Biochemist: The target is an O-methyltransferase domain-containing protein from Schistosomatidae.

Target sequence: MNIGVYTGYSSLSIAEVLPPDGRVLALDITDEYLKEYCLPAWKMAGVESKIDFRHGPAIQTLQNLIDNGESETFDFAMIDADKENYSNYYKLCLKLVRPRGIIAINNVLRRHRVLGSNDNCPETLGIREMNELIAGDNCVRVSFLGTGDGLTIVVKK

Starting minibinder: GDDDVEVTLRIEEDEDTGTFTASVEDVNGDADVAEIIVADVAQLLNLLAETDPEDRPFIRRVAKILANLIRDQLGIPRLRVRFR

This is the structural model for those sequences.
């Protein structure tokens, strides 16, 4: 699963390493880049048939999957979207990912300097709330990778 | 680009212990970037080392996904992960 598609690179990166029967569910609030950037790139890489793009609010799509009984049916989830919703995305992904499955959260450090950070910033609050949930959860293992804009890796037990 | 860093990582799996080790197989460009990448891959492998043996193919795929994301975030033309 990939939340936040933009020009399609994250979904492509996931799809390239899938087994022949592997599928990627790709969620984005916009489809502005789908026809011009995503589809051509996915076709050139030979992975277009593996990617299921869904346009719309990702929280609604994720909740509908849970309501339809698809909890614990995903192996891997990538969160790479609006940071103010990271806590909400994490909670939903944690339900949808199987035991021993993995959640990757990108850009956890971007635009948040230690000096001058505003505690009331919605993006900072979203990341902090997610980090507090992870830290308090005995059912997960976590590692933080400090390269680039930061990457948090969560393994569901 | 011709001036960009290119890195190939070697991943060795000890089938007896189920552990992974990461090292630089080849680097062209900034060696400090290569060291950071090795450290991140080592952290990932340590996190995943306690998984079920049936999950090994999945773990290898995740490692490659994350390598591709790191490559793209750093803007380097190549980051290859080789399991041996």
């Amino acid at each position: 699963m990939n939340i936040g598609v933009y020009t399609g690179y994250s979904s492509l990166s996931i799809a390239e390493v899938l087994p022949p029967d592997g599928r990627v569910l790709a969620l984005d609030i916009t489809d502005e880049y789908l026809k011009e950037y995503c589809l051509p790139a996915w076709k050139m890489a030979g992975v277009e048939s593996k990617i299921d793009f869904r346009h719309g609010p990702a929280i609604q799509t994720l909740q509908n999957l849970i309501d339809n009984g698809e909890s614990e049916t995903f192996d891997f989830a990538m969160i790479d979207a609006d940071k103010e919703n990271y806590s909400n995305y994490y909670k939903l992904c944690l339900k949808l990912v199987r035991p021993r499955g993995i959640i990757a959260i990108n850009n956890v450090l971007r635009r948040h300097r230690v000096l001058g950070s505003n505690d009331n910033c919605p993006e900072t609050l979203g990341i902090r709330e997610m980090n507090e949930l992870i830290a308090g959860d005995n059912c997960v293992r976590v590692s933080f990778l400090g390269t680039g804009d930061g990457l948090t890796i969560v393994v569901k037990k | 680009g011709d001036d960009d860093v290119e890195v190939t990582l070697r991943i060795e799996e000890d089938e007896d212990t189920g552990t992974f080790t990461a090292s630089v197989e080849d680097v062209n460009g900034d060696a400090d970037v290569a060291e950071i990448i090795v450290a991140d891959v080592a952290q990932l492998l340590n996190l995943l080392a306690e998984t079920d043996p049936e999950d090994r193919p999945f773990i290898r795929r995740v490692a490659k996904i994350l390598a591709n994301l790191i490559r793209d975030q750093l803007g380097i033309p190549r980051l290859r992960v080789r399991f041996r």

Structural biologist: All structures and binding changes here are computed predictions, unconfirmed by measurement.

Biochemist: Should the binder mutations N46->H, L47->A and D55->N be avoided?

Structural biologist: Not necessarily; they're predicted to be neutral, so the parent stays. Alanine at 47, in the first helix, gives up most of leucine's contact with the target strands around S143 and I153. Loop residue 55 trades salt bridges to target R98 and R100 for hydrogen bonds, and 46 makes no lasting contact. A new bond from the binder's A49 backbone to target R141 may compensate.

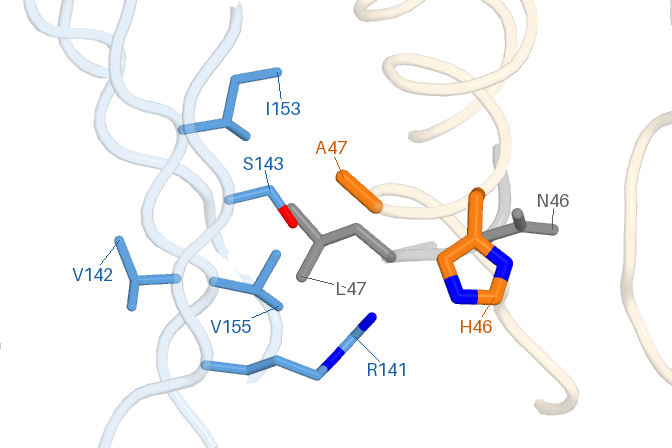
Binder L47->A and N46->H with target R141, S143 and I153; old side chains are gray, new ones orange and target residues blue. The close-ups each come from a single predicted structure, whose polar contacts are dashed; the discussion ignores those that don't recur across predictions.

Biochemist: Could D40->E with P77->S cost the binder some grip?

Structural biologist: No, the predicted grip stays as before, and so does the parent. Glutamate keeps the first helix hydrogen-bonded to target T147, suggesting that this loop accepts either acid. Binder position 77 lies away from the interface.

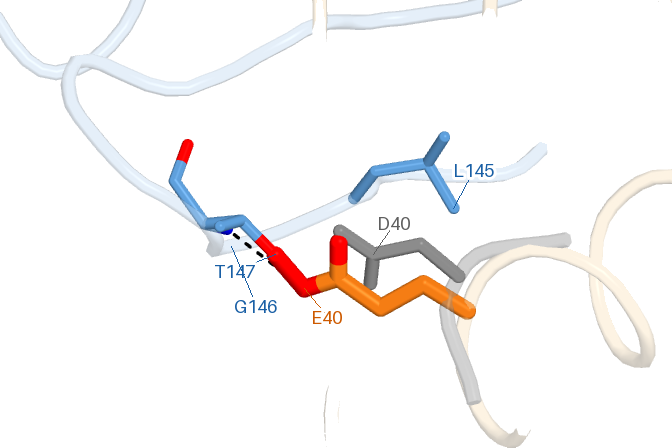
Binder D40->E beside target L145, G146 and T147.

Biochemist: Is the variant with F58->N and I65->L a better binder than the parent?

Structural biologist: No, they're predicted to be on par, and neither mutation is kept. In the second helix, leucine covers target I14, V17 and F76 as isoleucine does, while asparagine loses the ring's contacts with target D75, G101 and I102. New polar links to target S13 and E16 may offset that and some lost first-helix contacts.

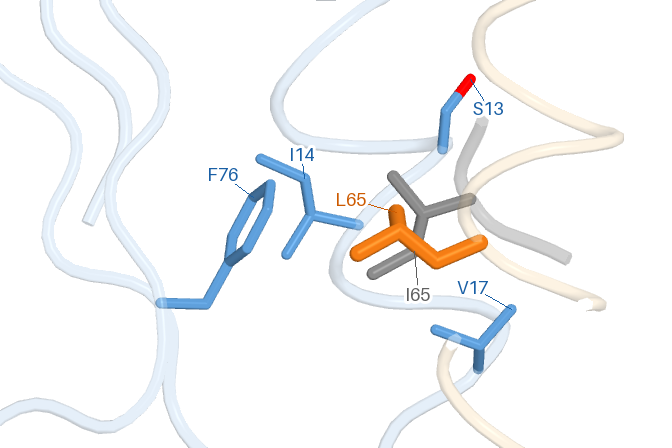
Binder I65->L with target S13, I14, V17 and F76.

Biochemist: With L48->F and F58->E, would the binder hold on more firmly?

Structural biologist: No, less firmly by prediction, so the parent stays. Phenylalanine at 48 adds target V155 to its I102 contact, but glutamate at 58 only grazes target R98. Losing that ring was tolerated with asparagine, so the cost may come from placing an acid near target D75, or from the bulk at 48.

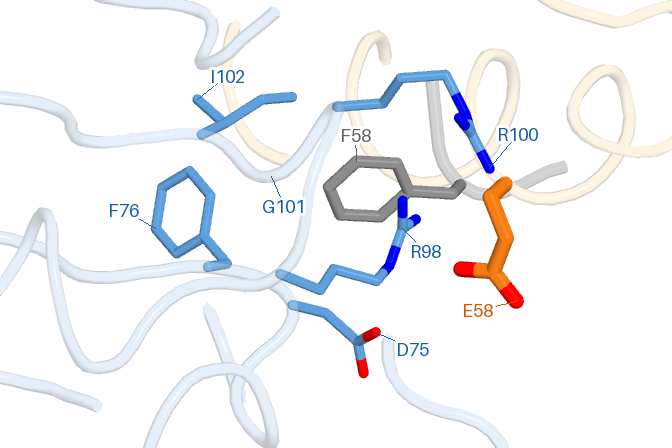
Binder F58->E with target D75, F76, R98 and I102.

Biochemist: Would L66->A with L69->T hurt how the binder sticks?

Structural biologist: No, it's predicted to help, and this becomes the parent. Position 66 lets go of target I153, and 69 shifts from target M78 to L151. Smaller side chains may let the second helix settle differently, since binder I70 and Q73 gain contacts with the target loop at T147 and D149. Binder D40 also bonds to the target's G146 backbone.

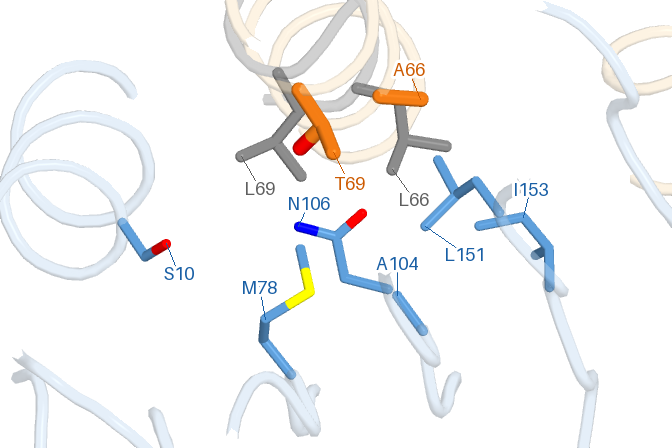
Binder L69->T and L66->A with target M78, L151 and I153.

Biochemist: Should V33->L with T51->N be avoided?

Structural biologist: No, predicted binding improves, and both carry forward. Threonine at 51 only brushes the target, whereas asparagine's amide hydrogen-bonds to target R141 and the R100 backbone. Position 33 makes no lasting contact either way, so 51 is the likelier contributor, though it isn't tested alone.

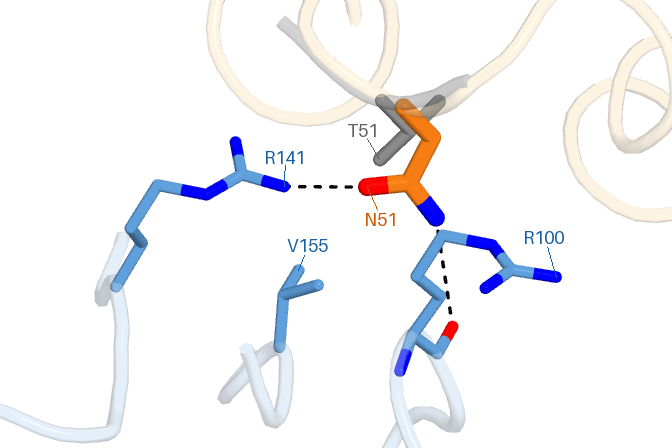
Binder T51->N with target R100, R141 and V155.

Biochemist: Could D40->Y, L47->Y and R61->M loosen the grip?

Structural biologist: Yes, the predicted grip loosens sharply, and the parent stays. Tyrosine at 40 loses the acid's hydrogen bonds to target G146 and T147. At 47 it bonds to the target's V142 backbone but leaves I153 and V155. Methionine at 61 cannot keep arginine's bond to the target's V17 backbone. Any of these could contribute.

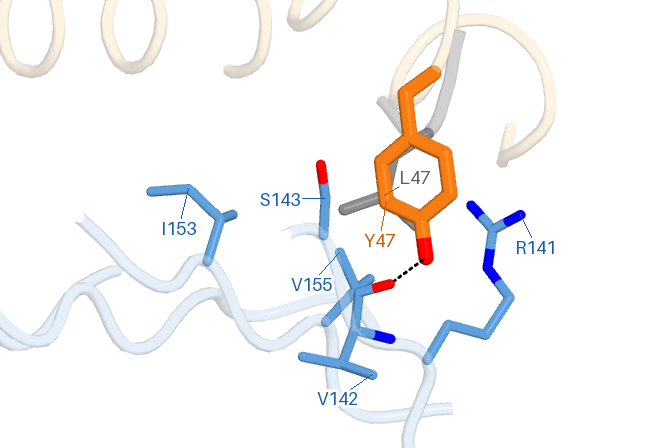
Binder L47->Y with target R141, V142, S143, I153 and V155.

Biochemist: Does D52->I with N68->A make a better binder?

Structural biologist: Yes, it's predicted to be better and becomes the parent. Isoleucine in the binder's loop still rests against target R100, but without the salt bridge, and 68 only skims target S13 before and after. Alanine generally favors helices, which might help, but the contacts don't explain the gain.

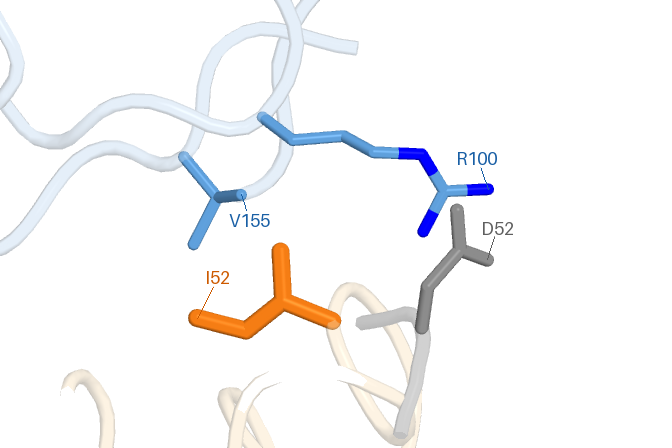
Binder D52->I with target R100 and V155.

Biochemist: Would L33->T, D40->A and I52->K give a firmer hold?

Structural biologist: No, a far weaker one is predicted, so none is kept. Alanine at 40 cannot make the acid's hydrogen bonds to target G146 and T147, and lysine at 52 puts positive charge beside target R100. Both are plausible costs, while 33 loses only a glancing contact with target T147.

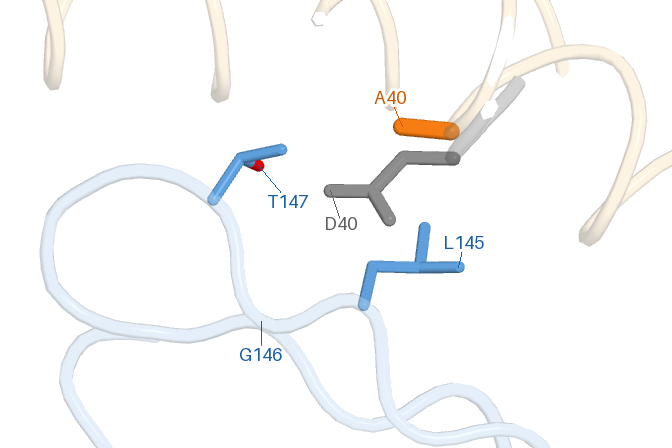
Binder D40->A beside target L145, G146 and T147.

Biochemist: Would I37->N, K64->W and A68->Q hurt binding?

Structural biologist: Yes, they're predicted to hurt badly, and the parent stays. Locally they look harmless: the backbone at 37 bonds to target T147, tryptophan keeps lysine's contact with target V17, and glutamine bonds to target Y9. But binder D40 loses its bonds to target T147, and binder Q43 its bond to target S143. The new contacts may come at the expense of the first helix's fit.

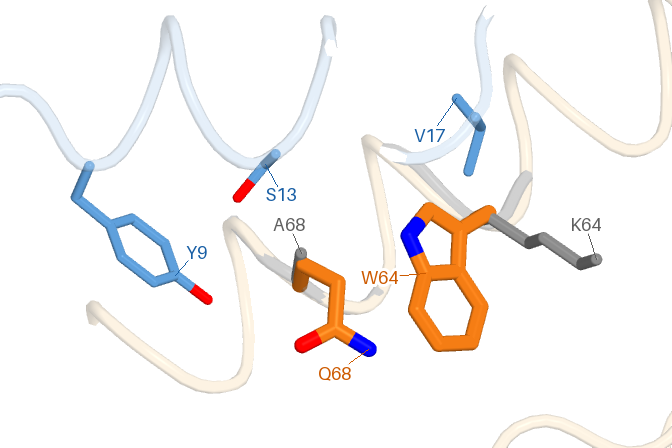
Binder K64->W and A68->Q with target Y9, S13 and V17.

Biochemist: Should D40->S with T69->R be avoided?

Structural biologist: Yes, predicted binding drops, so both are discarded. Arginine reaches past target L151 to bond with S10 and form a salt bridge with D80. However, serine at 40 retains only the contact with target L145, and binder I70 and L74 leave target T147. The new bridge apparently cannot make up for releasing that loop.

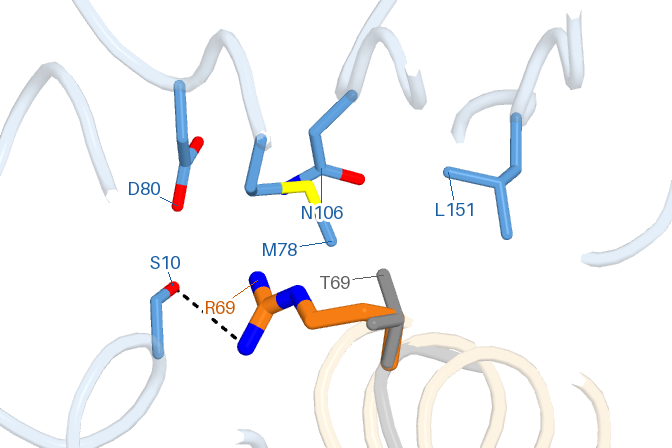
Binder T69->R with target S10, M78, D80 and L151.

Biochemist: Could Q43->V with D72->H cost some grip?

Structural biologist: No, the predicted grip is about the same, and the parent stays. Valine drops glutamine's hydrogen bonds to target S143 and F144, while histidine lies against target Y9, which aspartate hardly reaches. That contact and a new salt bridge from binder E50 to target R141 may balance the loss.

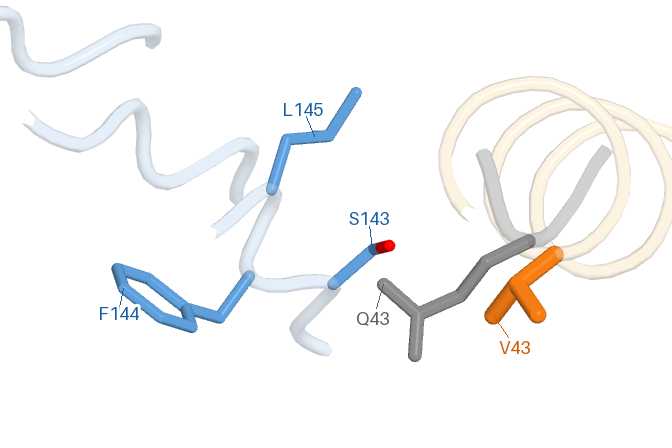
Binder Q43->V with target S143, F144 and L145.

Biochemist: Is the variant with I36->E, L47->F and D72->Q better than the parent?

Structural biologist: Yes, it's the better binder by prediction, and all three carry forward. Glutamate makes fuller contact with target T147, and phenylalanine covers the same target strand residues as leucine, R141 to S143 and V155, with a broader face. Glutamine settles against target Y9, to which binder R71 now hydrogen-bonds. The credit can't be divided among them.

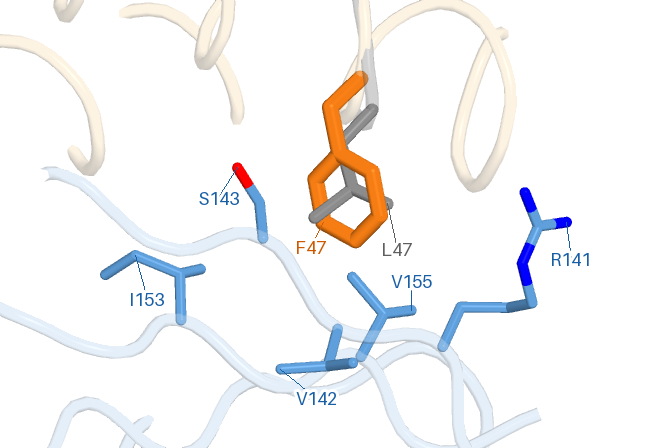
Binder L47->F with target R141, V142, S143 and V155.

Biochemist: With L44->Q and F47->Y, would the binder hold more firmly?

Structural biologist: No, it's predicted to hold far less firmly, so the parent stays. Glutamine keeps leucine's contacts but sets a polar amide against hydrophobic target L145 and I153, probably a poor match. Tyrosine adds bonds to the target's R141 and V142 backbone, yet binder D40 and Q43 lose bonds to target G146 and S143. Both variants with tyrosine at 47 fare badly, though neither isolates it.

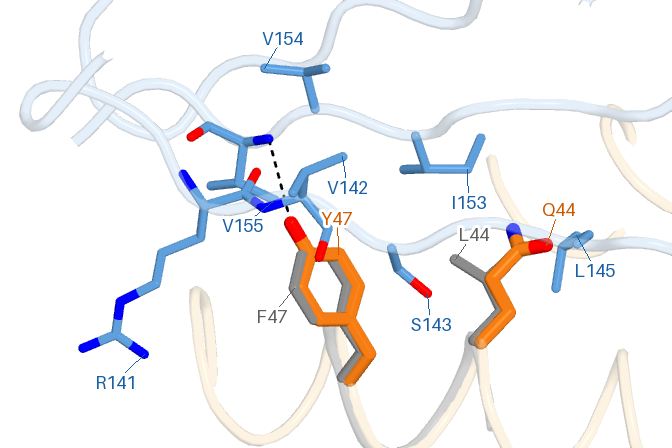
Binder F47->Y and L44->Q with target R141, V142, L145 and I153.

Biochemist: Would D55->S with T69->I hurt how it sticks?

Structural biologist: Yes, a large loss is predicted, and neither is kept. Isoleucine adds target M78 to the L151 contact, but serine loses the salt bridge to target R98, and binder F58 leaves target D75, F76 and I102. Asparagine at 55 was tolerated while still bonding to target R98, so losing that link altogether may matter, as may extra bulk at 69.

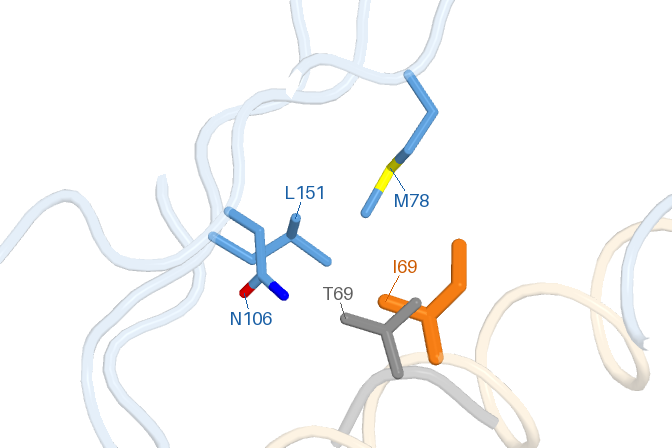
Binder T69->I with target M78, N106 and L151.

Biochemist: Should L33->I with L74->F be avoided?

Structural biologist: Yes, predicted binding falls, so the parent stays. Phenylalanine meets target T147 and G148 as leucine does, while 33 loses its faint touch on that loop. Binder I70 also leaves target T147, perhaps displaced by the ring, but these small changes offer little explanation.

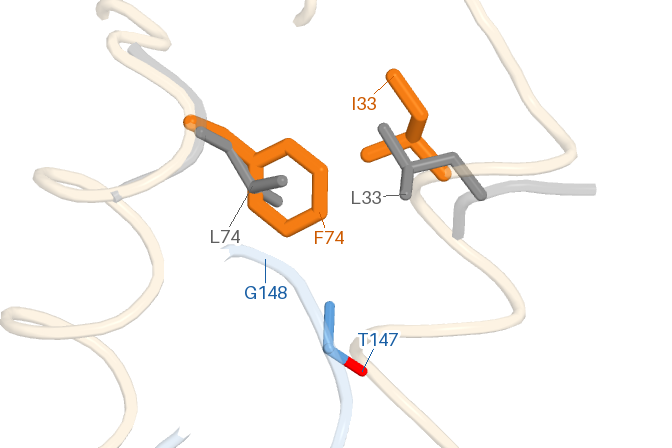
Binder L74->F and L33->I with target T147 and G148.

Biochemist: Which design comes out best overall?

Structural biologist: The one carrying V33->L, I36->E, L47->F, T51->N, D52->I, L66->A, N68->A, L69->T and D72->Q. It is predicted to bind far better than the start, with a confidently modelled interface.

Final sequence: GDDDVEVTLRIEEDEDTGTFTASVEDVNGDADLAEEIVADVAQLLNFLAENIPEDRPFIRRVAKIAAATIRQQLGIPRLRVRFR

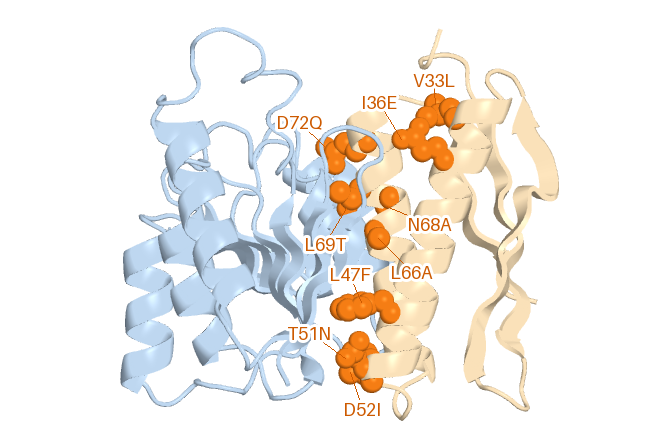
The final complex, with the target pale blue, the binder pale orange and side chains that differ from the start as orange spheres.

Biochemist: What does this target want from a binder?

Structural biologist: In the binder's first helix, the predictions favor an acid at 40 bonding to the target's G146–T147 loop, leucine at 44 against target L145 and I153, phenylalanine at 47 across the strands, and asparagine at 51 reaching target R141. In the binder's loop, they favor a hydrogen-bonding or acidic partner at 55 for target R98.

In the second helix, the best model has hydrophobic 58, 62 and 65 covering the target's I14, V17, F76 and I102 patch, though the ring at 58 can be spared. Small residues are favored at 66, 68 and 69, with 70, 73 and 74 meeting the target loop from T147 to G150, and 71 and 72 meeting target Y9.

The predictions argue against removing the acid at 40, or using glutamine at 44, tyrosine at 47, lysine at 52, serine at 55, glutamate at 58 or larger residues at 69. Since the mutations come in groups, each preference is an inference, but new hydrogen bonds repeatedly fail to improve predicted binding when the hold on the target's T147 loop slips.